# Nanobody changes at a Digenea LIM domain interface

The target is a LIM zinc-binding domain-containing protein from Digenea, and the sequence used may be just one domain of it. The site covers a helix near the C-terminal end, the tail that follows it, and neighbouring strands and loops. The binder is a 121-residue nanobody (VHH). All structures and binding outcomes here were computed, and nothing was measured.

Target sequence: MPKTEKCVRCGKSVYANERMEAGDKIWHRLCFRCSVCDMSLNLNNYAQSDQILYCKKHYQENVLAKNTQTPI

Starting nanobody: QVQLVESGGGLVQAGGSLRLSCAASGYISSSYIFGWFRQAPGKEREGVAAMNYDGDVTLYADSVKGRFTISRDKGKNTVYLQMDSLKPEDTATYYCAARKYIGGKFGEKQWGQGTQVTVSS

Structure prediction before any mutation:
């Protein structure tokens, strides 16, 4: 049986002409968008945590800024 | 889990430079975030710099912007803090930290033991 690749965001099959690979995950090009503002992403402007995509601004605000809060 | 060991601290004159290293051992995945924190005597530990796994997104405290640069070498599992134009107020114990960020939730922060930086006027 041929193996089908599934888009991380929508769960549907991804074929060669729509395929994007980033962060060891497979995505549709149209599903490669920021989870906060829904802007289109590419390999030069994305940031990723596991299965969640961000633009760099929202990664900085939602992830890095919260990480630098006091440790205790 | 990850173990972290800082090095590179010392005594330096104001205006000088130091490069701190944080050697990581153990498993590190692409979900990890790295940071440098510092704590002066009598003060709470504060965040200085942070970066994502790939280093293409960073964040700095306002007090160090333009002077400090966080980076890492994936091959050596080492996180760096380049500190330039040092001021006496940068005197503190500097700590490396790492944690996962998965599914919108932060994992437990792993800390090094710290390295002392003393900046004399």
């Amino acid at each position: 049986m041929p193996k089908t690749e599934k888009c991380v965001r929508c769960g549907k099959s991804v074929y060669a002409n729509e395929r994007m690979e980033a962060g060891d995950k497979i995505w549709h090009r149209l599903c490669f968008r920021c989870s906060v503002c829904d802007m289109s992403l590419n390999l030069n402007n994305y940031a990723q945590s596991d299965q969640i995509l961000y633009c760099k601004k929202h990664y900085q605000e939602n992830v890095l800024a919260k990480n630098t809060q006091t440790p205790i | 889990q990850v173990q972290l060991v800082e090095s590179g601290g010392g005594l330096v004159q104001a205006g000088g430079s130091l490069r701190l290293s944080c050697a990581a051992s153990g498993y590190i995945s692409s979900s990890y975030i790295f940071g440098w924190f510092r704590q002066a005597p009598g003060k709470e530990r504060e965040g200085v710099a942070a970066m994502n796994y790939d280093g293409d997104v960073t964040l700095y405290a306002d007090s160090v912007k333009g002077r400090f640069t966080i980076s890492r070498d994936k091959g050596k599992n080492t996180v760096y803090l380049q500190m330039d134009s040092l001021k006496p107020e940068d005197t503190a114990t500097y700590y490396c930290a790492a944690r996962k960020y998965i599914g919108g939730k932060f994992g437990e922060k792993q800390w090094g033991q710290g390295t002392q930086v003393t900046v004399s006027s």

Residues are numbered sequentially along each chain, not by an antibody scheme. At the start, the binder's CDR2 lay along the target helix from K56 to L64, while CDR3 reached from the target's S49 and D50 to N67. Each design was made from the best one so far, called the working design, and compared with it.

## CDR2 and CDR3 around the target helix

The first design combined D56E, L59I, Y101W and K109L, and was predicted to bind far more weakly than the start. No reliable pose emerged. The binder's Y101 had fitted against the target's S49, Y54 and V63, and its L59 against Q60, L64 and A65. A larger ring or an earlier branch point may have crowded these surfaces, but the changes were not separated.

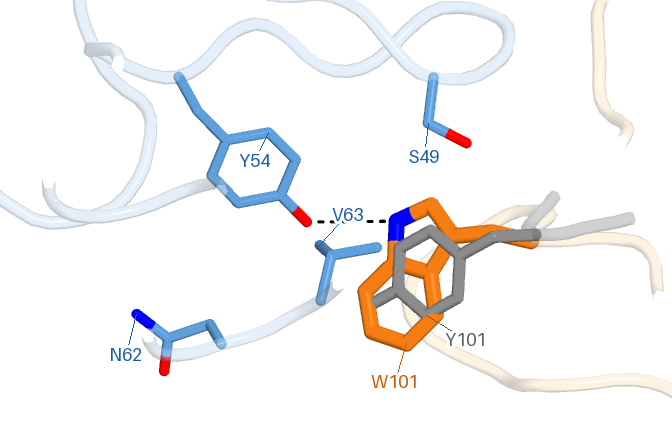
Y101W beside the target's S49, Y54, N62 and V63, with the old side chain gray, the new one orange and target residues blue. Dashes in these pictures mark polar contacts in a single prediction; the text follows the consensus of the predictions, so the two can differ.

Between the working design and a variant carrying I33F, D56E, I102M and K109H, the working design was by far the better predicted binder. The variant could not be placed with confidence. The binder's I33 had nestled against the target's V63, L64 and N67, where an aromatic ring may have been too bulky.

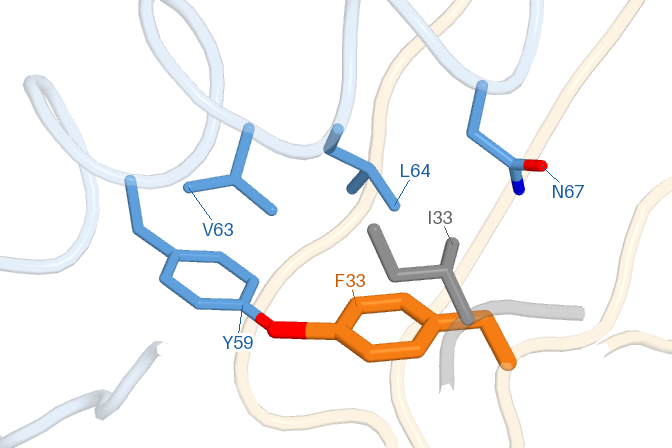
I33F near the target's Y59, V63, L64 and N67.

With N52Y, D56I, I102F and G103F, predicted affinity fell sharply, and the pose was unresolved. Hydrophobic side chains replaced the binder's D56, which had formed a salt bridge with the target's K56, and its N52, which had touched the target's Y59. The added rings also demanded much more room.

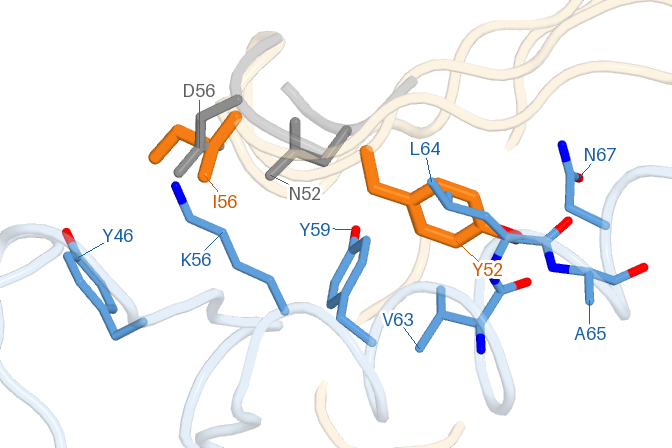
N52Y and D56I, laid onto the earlier design's pose, near the target's Y46, K56 and Y59.

N52T, T58L, Y101F and K109S likely made a much looser binder, again without a dependable model. The binder's T58 and Y101 had made backbone hydrogen bonds to the target's Q60 and S49. Such bonds can survive a side-chain swap, so the old contacts did not identify a cause.

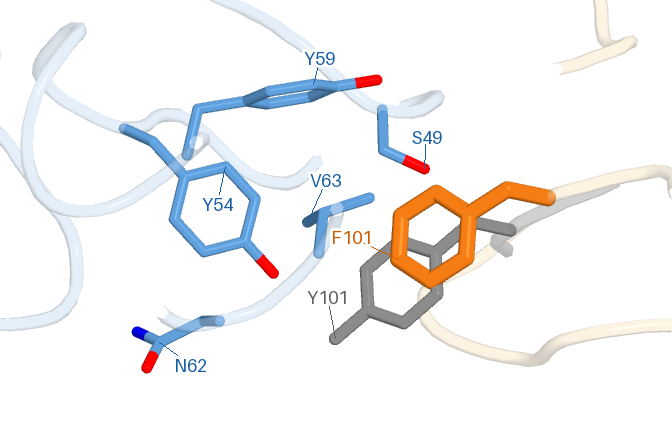
Y101F near the target's S49, Y54, Y59 and V63.

The predicted grip of the S30H and K109Y variant loosened. The binder's S30 had no steady partner, and its K109 had hydrogen-bonded to the backbone of the target's N67. With no trustworthy pose, the loss went unexplained.

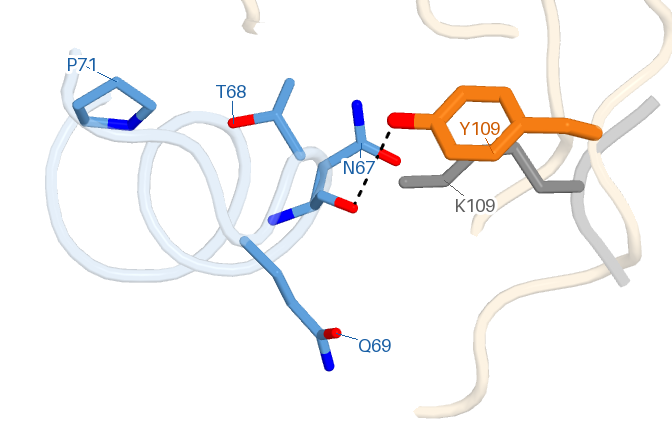
K109Y near the target's N67, T68, Q69 and P71.

Predicted affinity was maintained following N52L and Y101F. The binder's L52 kept the contact with the target's Y59 and also reached A47. F101 lost the hydroxyl's bond to the target's Y54 but kept the ring packing and the backbone bond to S49, suggesting that the hydroxyl was dispensable here. The starting sequence remained the working design.

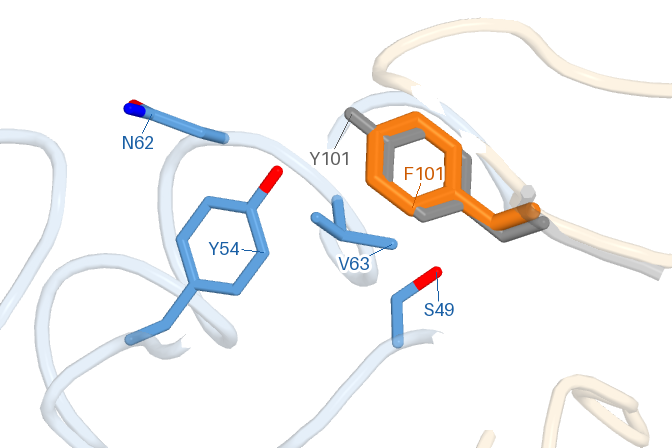
Y101F against the target's S49, Y54, N62 and V63.

## The target's D50 and the end of the helix

A design with S30H, D54N, I102S and F106Y was predicted to be stronger, and became the working design. The binder's I102 had merely rested against the target's D50, whereas S102 hydrogen-bonded to it, as did the unchanged S31. The binder's Y106 kept the ring packing on the target's V63, K66 and N67 and added bonds to the backbone of N62, V63 and N67.

Hydroxyls plausibly suited both places, since a carboxylate and the exposed carbonyls at the end of a helix welcome hydrogen-bond donors. The binder's H30 and N54 had no steady partners in this model, though no single change could be credited.

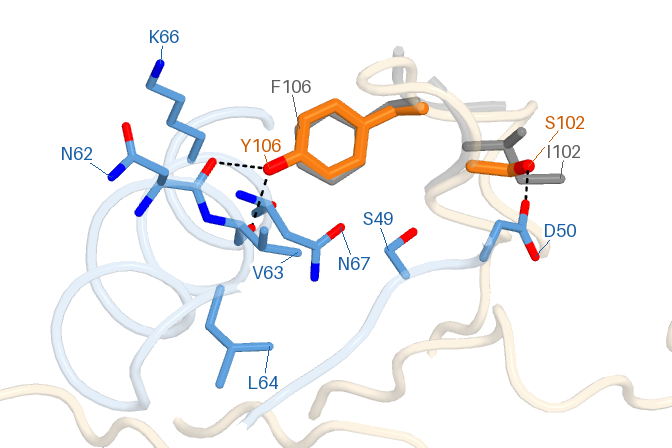
F106Y and I102S near the target's D50, N62, V63, K66 and N67.

Set against the S31T and I33T variant, the working design was the better predicted binder. The binder's T31 touched the target's D50 without serine's hydrogen bond. T33 gained a bond to the target's N67 but lost packing on V63, while the binder's R99 and Y106 lost bonds to N67. The new polar contact apparently did not cover these losses.

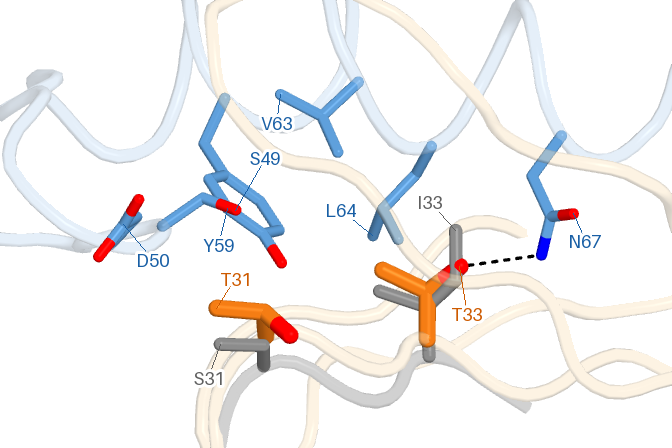
I33T and S31T near the target's D50, V63, L64 and N67.

When M51L, L59Y, R99V and S102R were made together, computed affinity dropped steeply and no convincing pose remained. Valine could not reproduce the hydrogen bond from the binder's R99 to the target's N67. Arginine at binder position 102 might have paired with the target's D50, but was far longer than the serine it replaced.

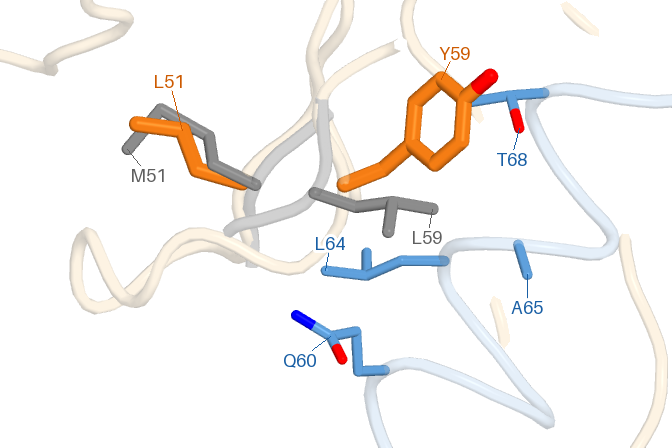
L59Y and M51L, laid onto the earlier design's pose, near the target's Q60, L64 and A65.

## Outer loops and the target's tail

D56L with Y106H likely made the binder neither tighter nor looser, and the working design stood. The binder's L56 exchanged the salt bridge to the target's K56 for packing on N44 and Y46. H106 still lay on the target's V63 and K66 and bonded to the V63 backbone, but lost N62 and N67. Meanwhile the binder's H30 reached the target's G23 and D24, so gains and losses may have cancelled.

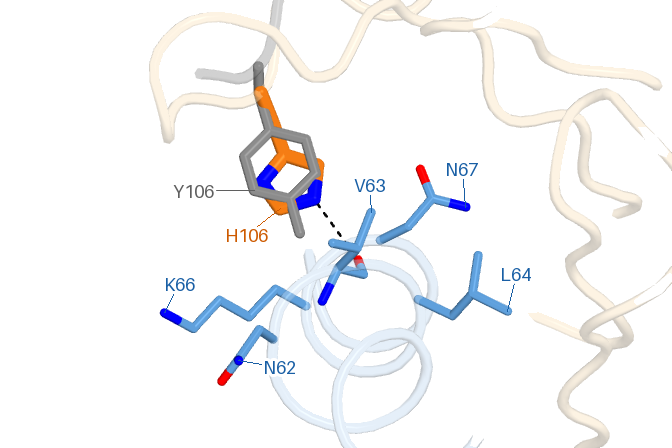
Y106H near the target's N62, V63, K66 and N67.

The modelled grip of the D56V and K109Y variant tightened, making it the working design. The binder's V56 gave up the salt bridge and settled against the target's N45. Y109 bonded to both the backbone and side chain of the target's N67, where lysine had reached the backbone of N67 and T70. The binder's H30 again met the target's G23 and D24.

S30H and K109Y, predicted to weaken the starting sequence as a pair, were now both present. Their effect seemed to depend on the surrounding residues.

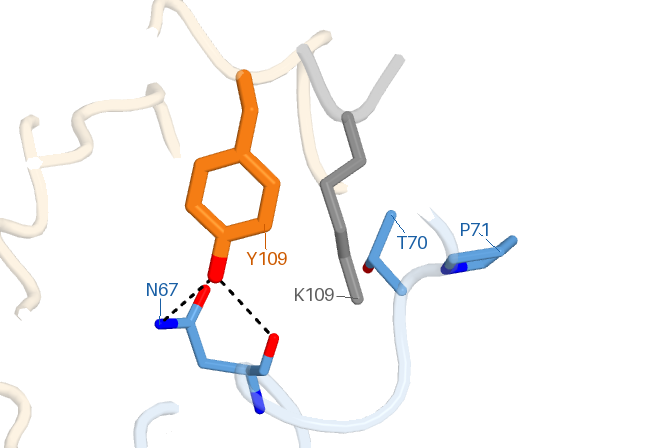
K109Y near the target's N67, T70 and P71.

Following H30S, N52D, Y106H and Y109F, predicted affinity decreased greatly, with no credible pose. The changes removed the histidine that had bonded to the target's D24 and the tyrosine hydroxyls near V63 and N67, and put a charge beside the target's Y59. Y106H had been tolerated in other company, so it could not simply be blamed.

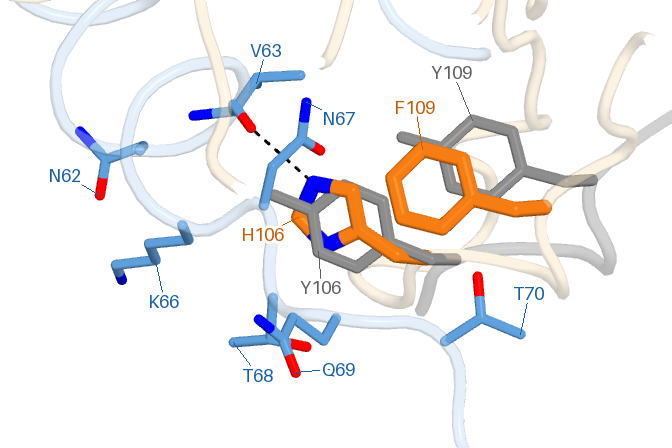
Y106H and Y109F near the target's V63, K66, N67 and T70.

H30S with V56F came out weaker than the working design in the prediction. The binder's S30 touched the target's Q48, abandoning histidine's packing on G23 and D24 and its bond to D24. F56 moved from the target's N45 to N44 and Y46. Leucine had made those same contacts in a design that held level, which pointed tentatively to the missing histidine, although the larger ring could also have mattered.

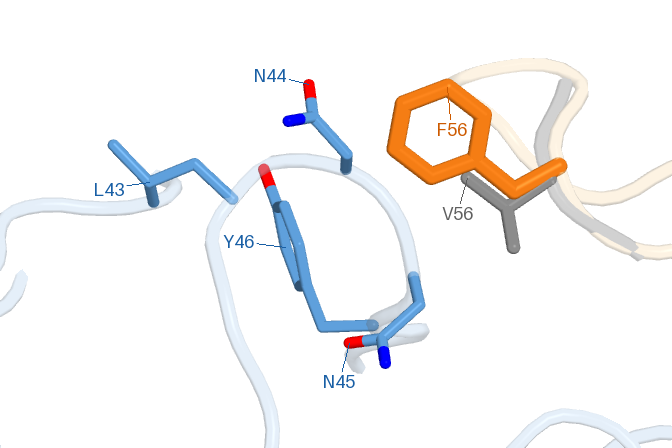
V56F near the target's L43, N44, N45 and Y46.

## The nonpolar face of the helix and the target's D24

Of the working design and the I33Y and Y101L variant, the former was expected to bind much better. The variant had no well-defined pose. Like phenylalanine earlier, tyrosine may have been too large for binder position 33, while leucine removed the flat ring that had covered the target's S49 and V63.

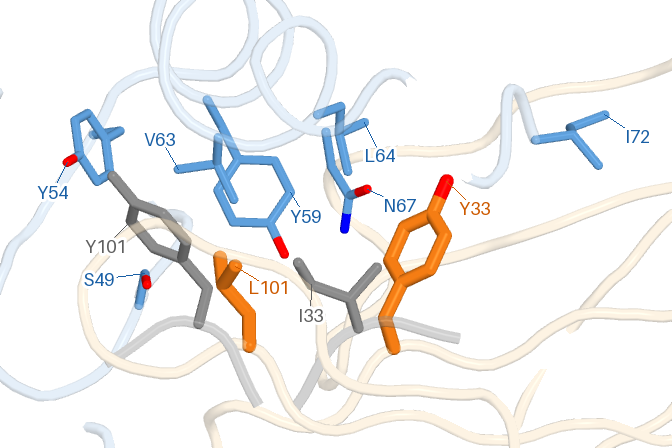
Y101L and I33Y near the target's S49, Y54, V63 and L64.

With M51L, L59F, S102N and Y106N, modelled affinity plunged and the placement became uncertain. Asparagine could not supply the broad surface that the binder's Y106 had laid on the target's V63, K66 and N67. The binder's L59, on the target's Q60, L64 and A65, was again replaced by a ring, though never in isolation.

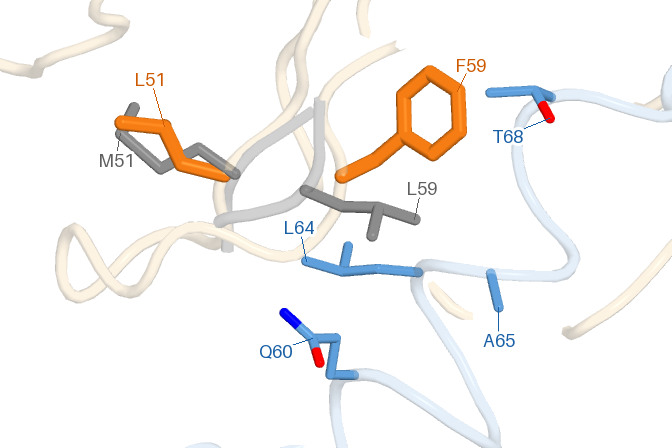
L59F and M51L, laid onto the earlier design's pose, near the target's Q60, L64 and A65.

H30R and Y101F likely made a looser binder. The binder's R30 still lay on the target's G23 and D24 and formed a salt bridge with D24, while F101 kept tyrosine's contacts with S49 and V63. The contacts did not explain the decline, and a new salt bridge was no guarantee of a predicted gain.

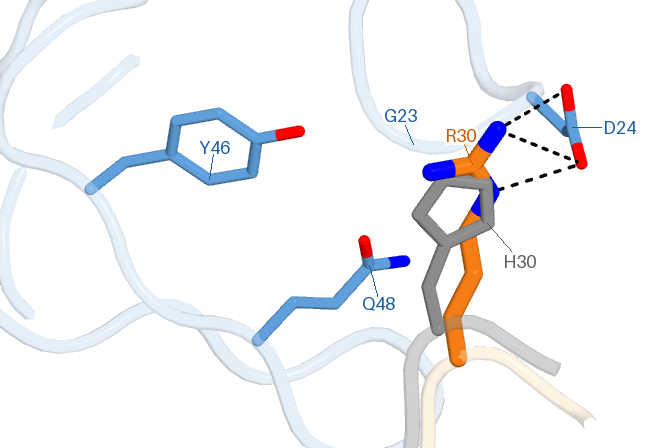
H30R near the target's G23, D24, Y46 and Q48.

## CDR3 beside the target's N67 and T70

The predicted grip of the A50S and R99Q variant tightened, and it became the working design. The binder's Q99 kept a hydrogen bond to the side chain of the target's N67 but lost arginine's bond to the backbone. The binder's S50 only grazed the target's L64 and I72. Elsewhere, the binder's F37 and Y109 gained contacts with the target's T70, so a shorter, neutral residue at 99 may have let the tail settle, though S50 could have contributed.

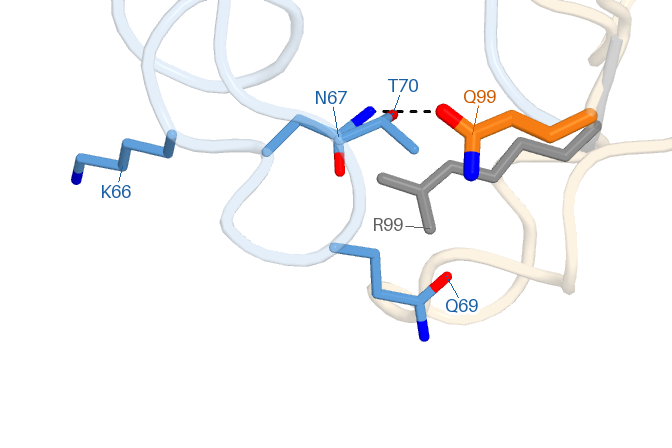
R99Q near the target's K66, N67, Q69 and T70.

Computed affinity decreased sharply following V56L, Q99R, S102L and Y109R. The binder's L56 shifted to the target's N44 and Y46, R99 still bonded to N67, and R109 bonded along the backbone of N67, T70 and P71. However, L102 could only rest against the target's D50, and the binder's S31 and H30 lost their bonds to the D50 and D24 side chains. Leaving these acidic groups without their partners may have outweighed the extra bonds to the tail.

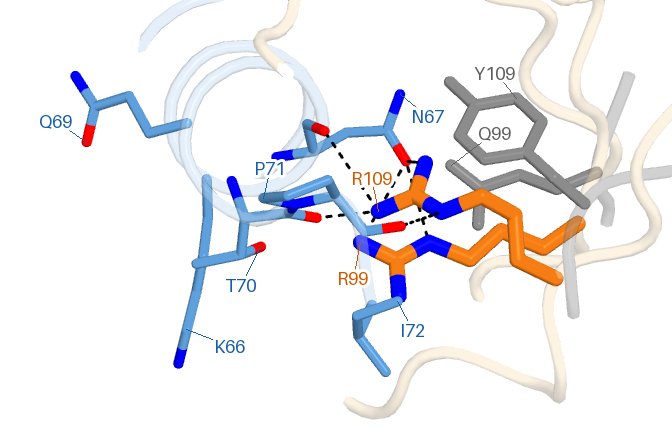
Y109R and Q99R near the target's K66, N67, T70 and P71.

Q99G with E108D was predicted to be far weaker than the working design. Glycine lost the bond to the target's N67, and the binder's D108 lost glutamate's faint contact with Q69. The binder's Y106 also lost contacts with the target's K66 and N67, and Y109 its bond to T70. Q99 may have supported these neighbours, though E108D was not tested separately.

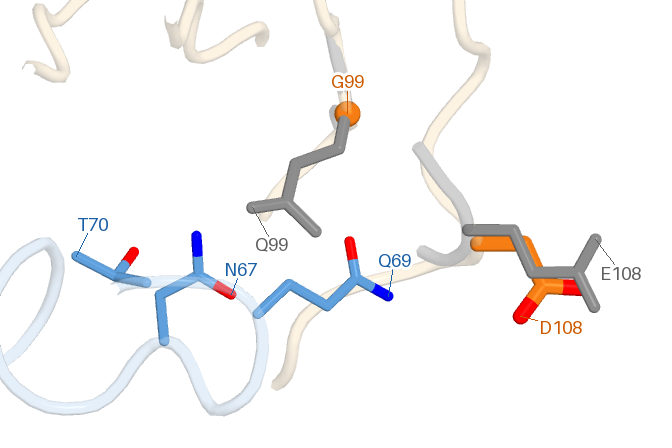
Q99G and E108D near the target's N67, Q69 and T70.

## The whole interface

The best design overall was the one that introduced A50S and R99Q, and it also carried S30H, D54N, D56V, I102S, F106Y and K109Y. It had a confidently modelled interface and was predicted to bind far better than the start.

Final nanobody: QVQLVESGGGLVQAGGSLRLSCAASGYISHSYIFGWFRQAPGKEREGVASMNYNGVVTLYADSVKGRFTISRDKGKNTVYLQMDSLKPEDTATYYCAAQKYSGGKYGEYQWGQGTQVTVSS

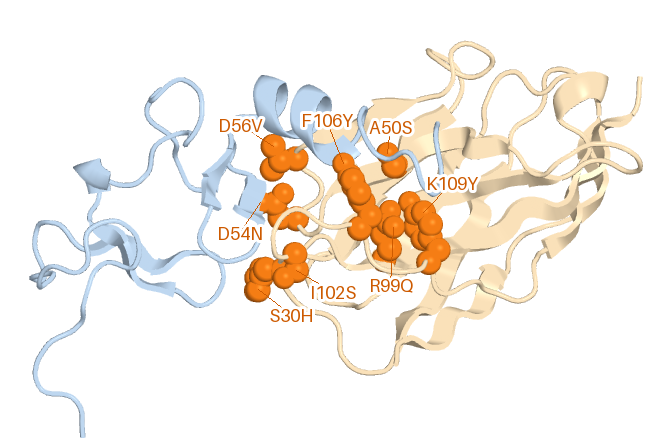
The final complex, with the target pale blue, the binder pale orange and side chains that differ from the start shown as orange spheres.

The predictions favored aliphatic binder residues on the target's helix: I33 on L64, V57 along K56, Y59, Q60 and L64, and L59 on Q60, L64 and A65. Backbone bonds from the binder's T58 to the target's Q60, and from Y101 to S49, flanked this core. Rings suited binder positions 101 and 106 around the target's V63, with tyrosine at 106 also bonding to backbone.

Around that core, the models favored neutral hydrogen-bonding side chains on the binder: serines at 31 and 102 for the target's D50, histidine at 30 for D24, glutamine at 99 for N67 and tyrosine at 109 for T70. Valine served at binder position 56 without the original salt bridge.

Since changes came in groups, the cautions apply to combinations. The predictions went against designs that put rings at binder positions 33 or 59, removed the ring at 101 or 106, enlarged S102, or left position 99 unable to hydrogen-bond.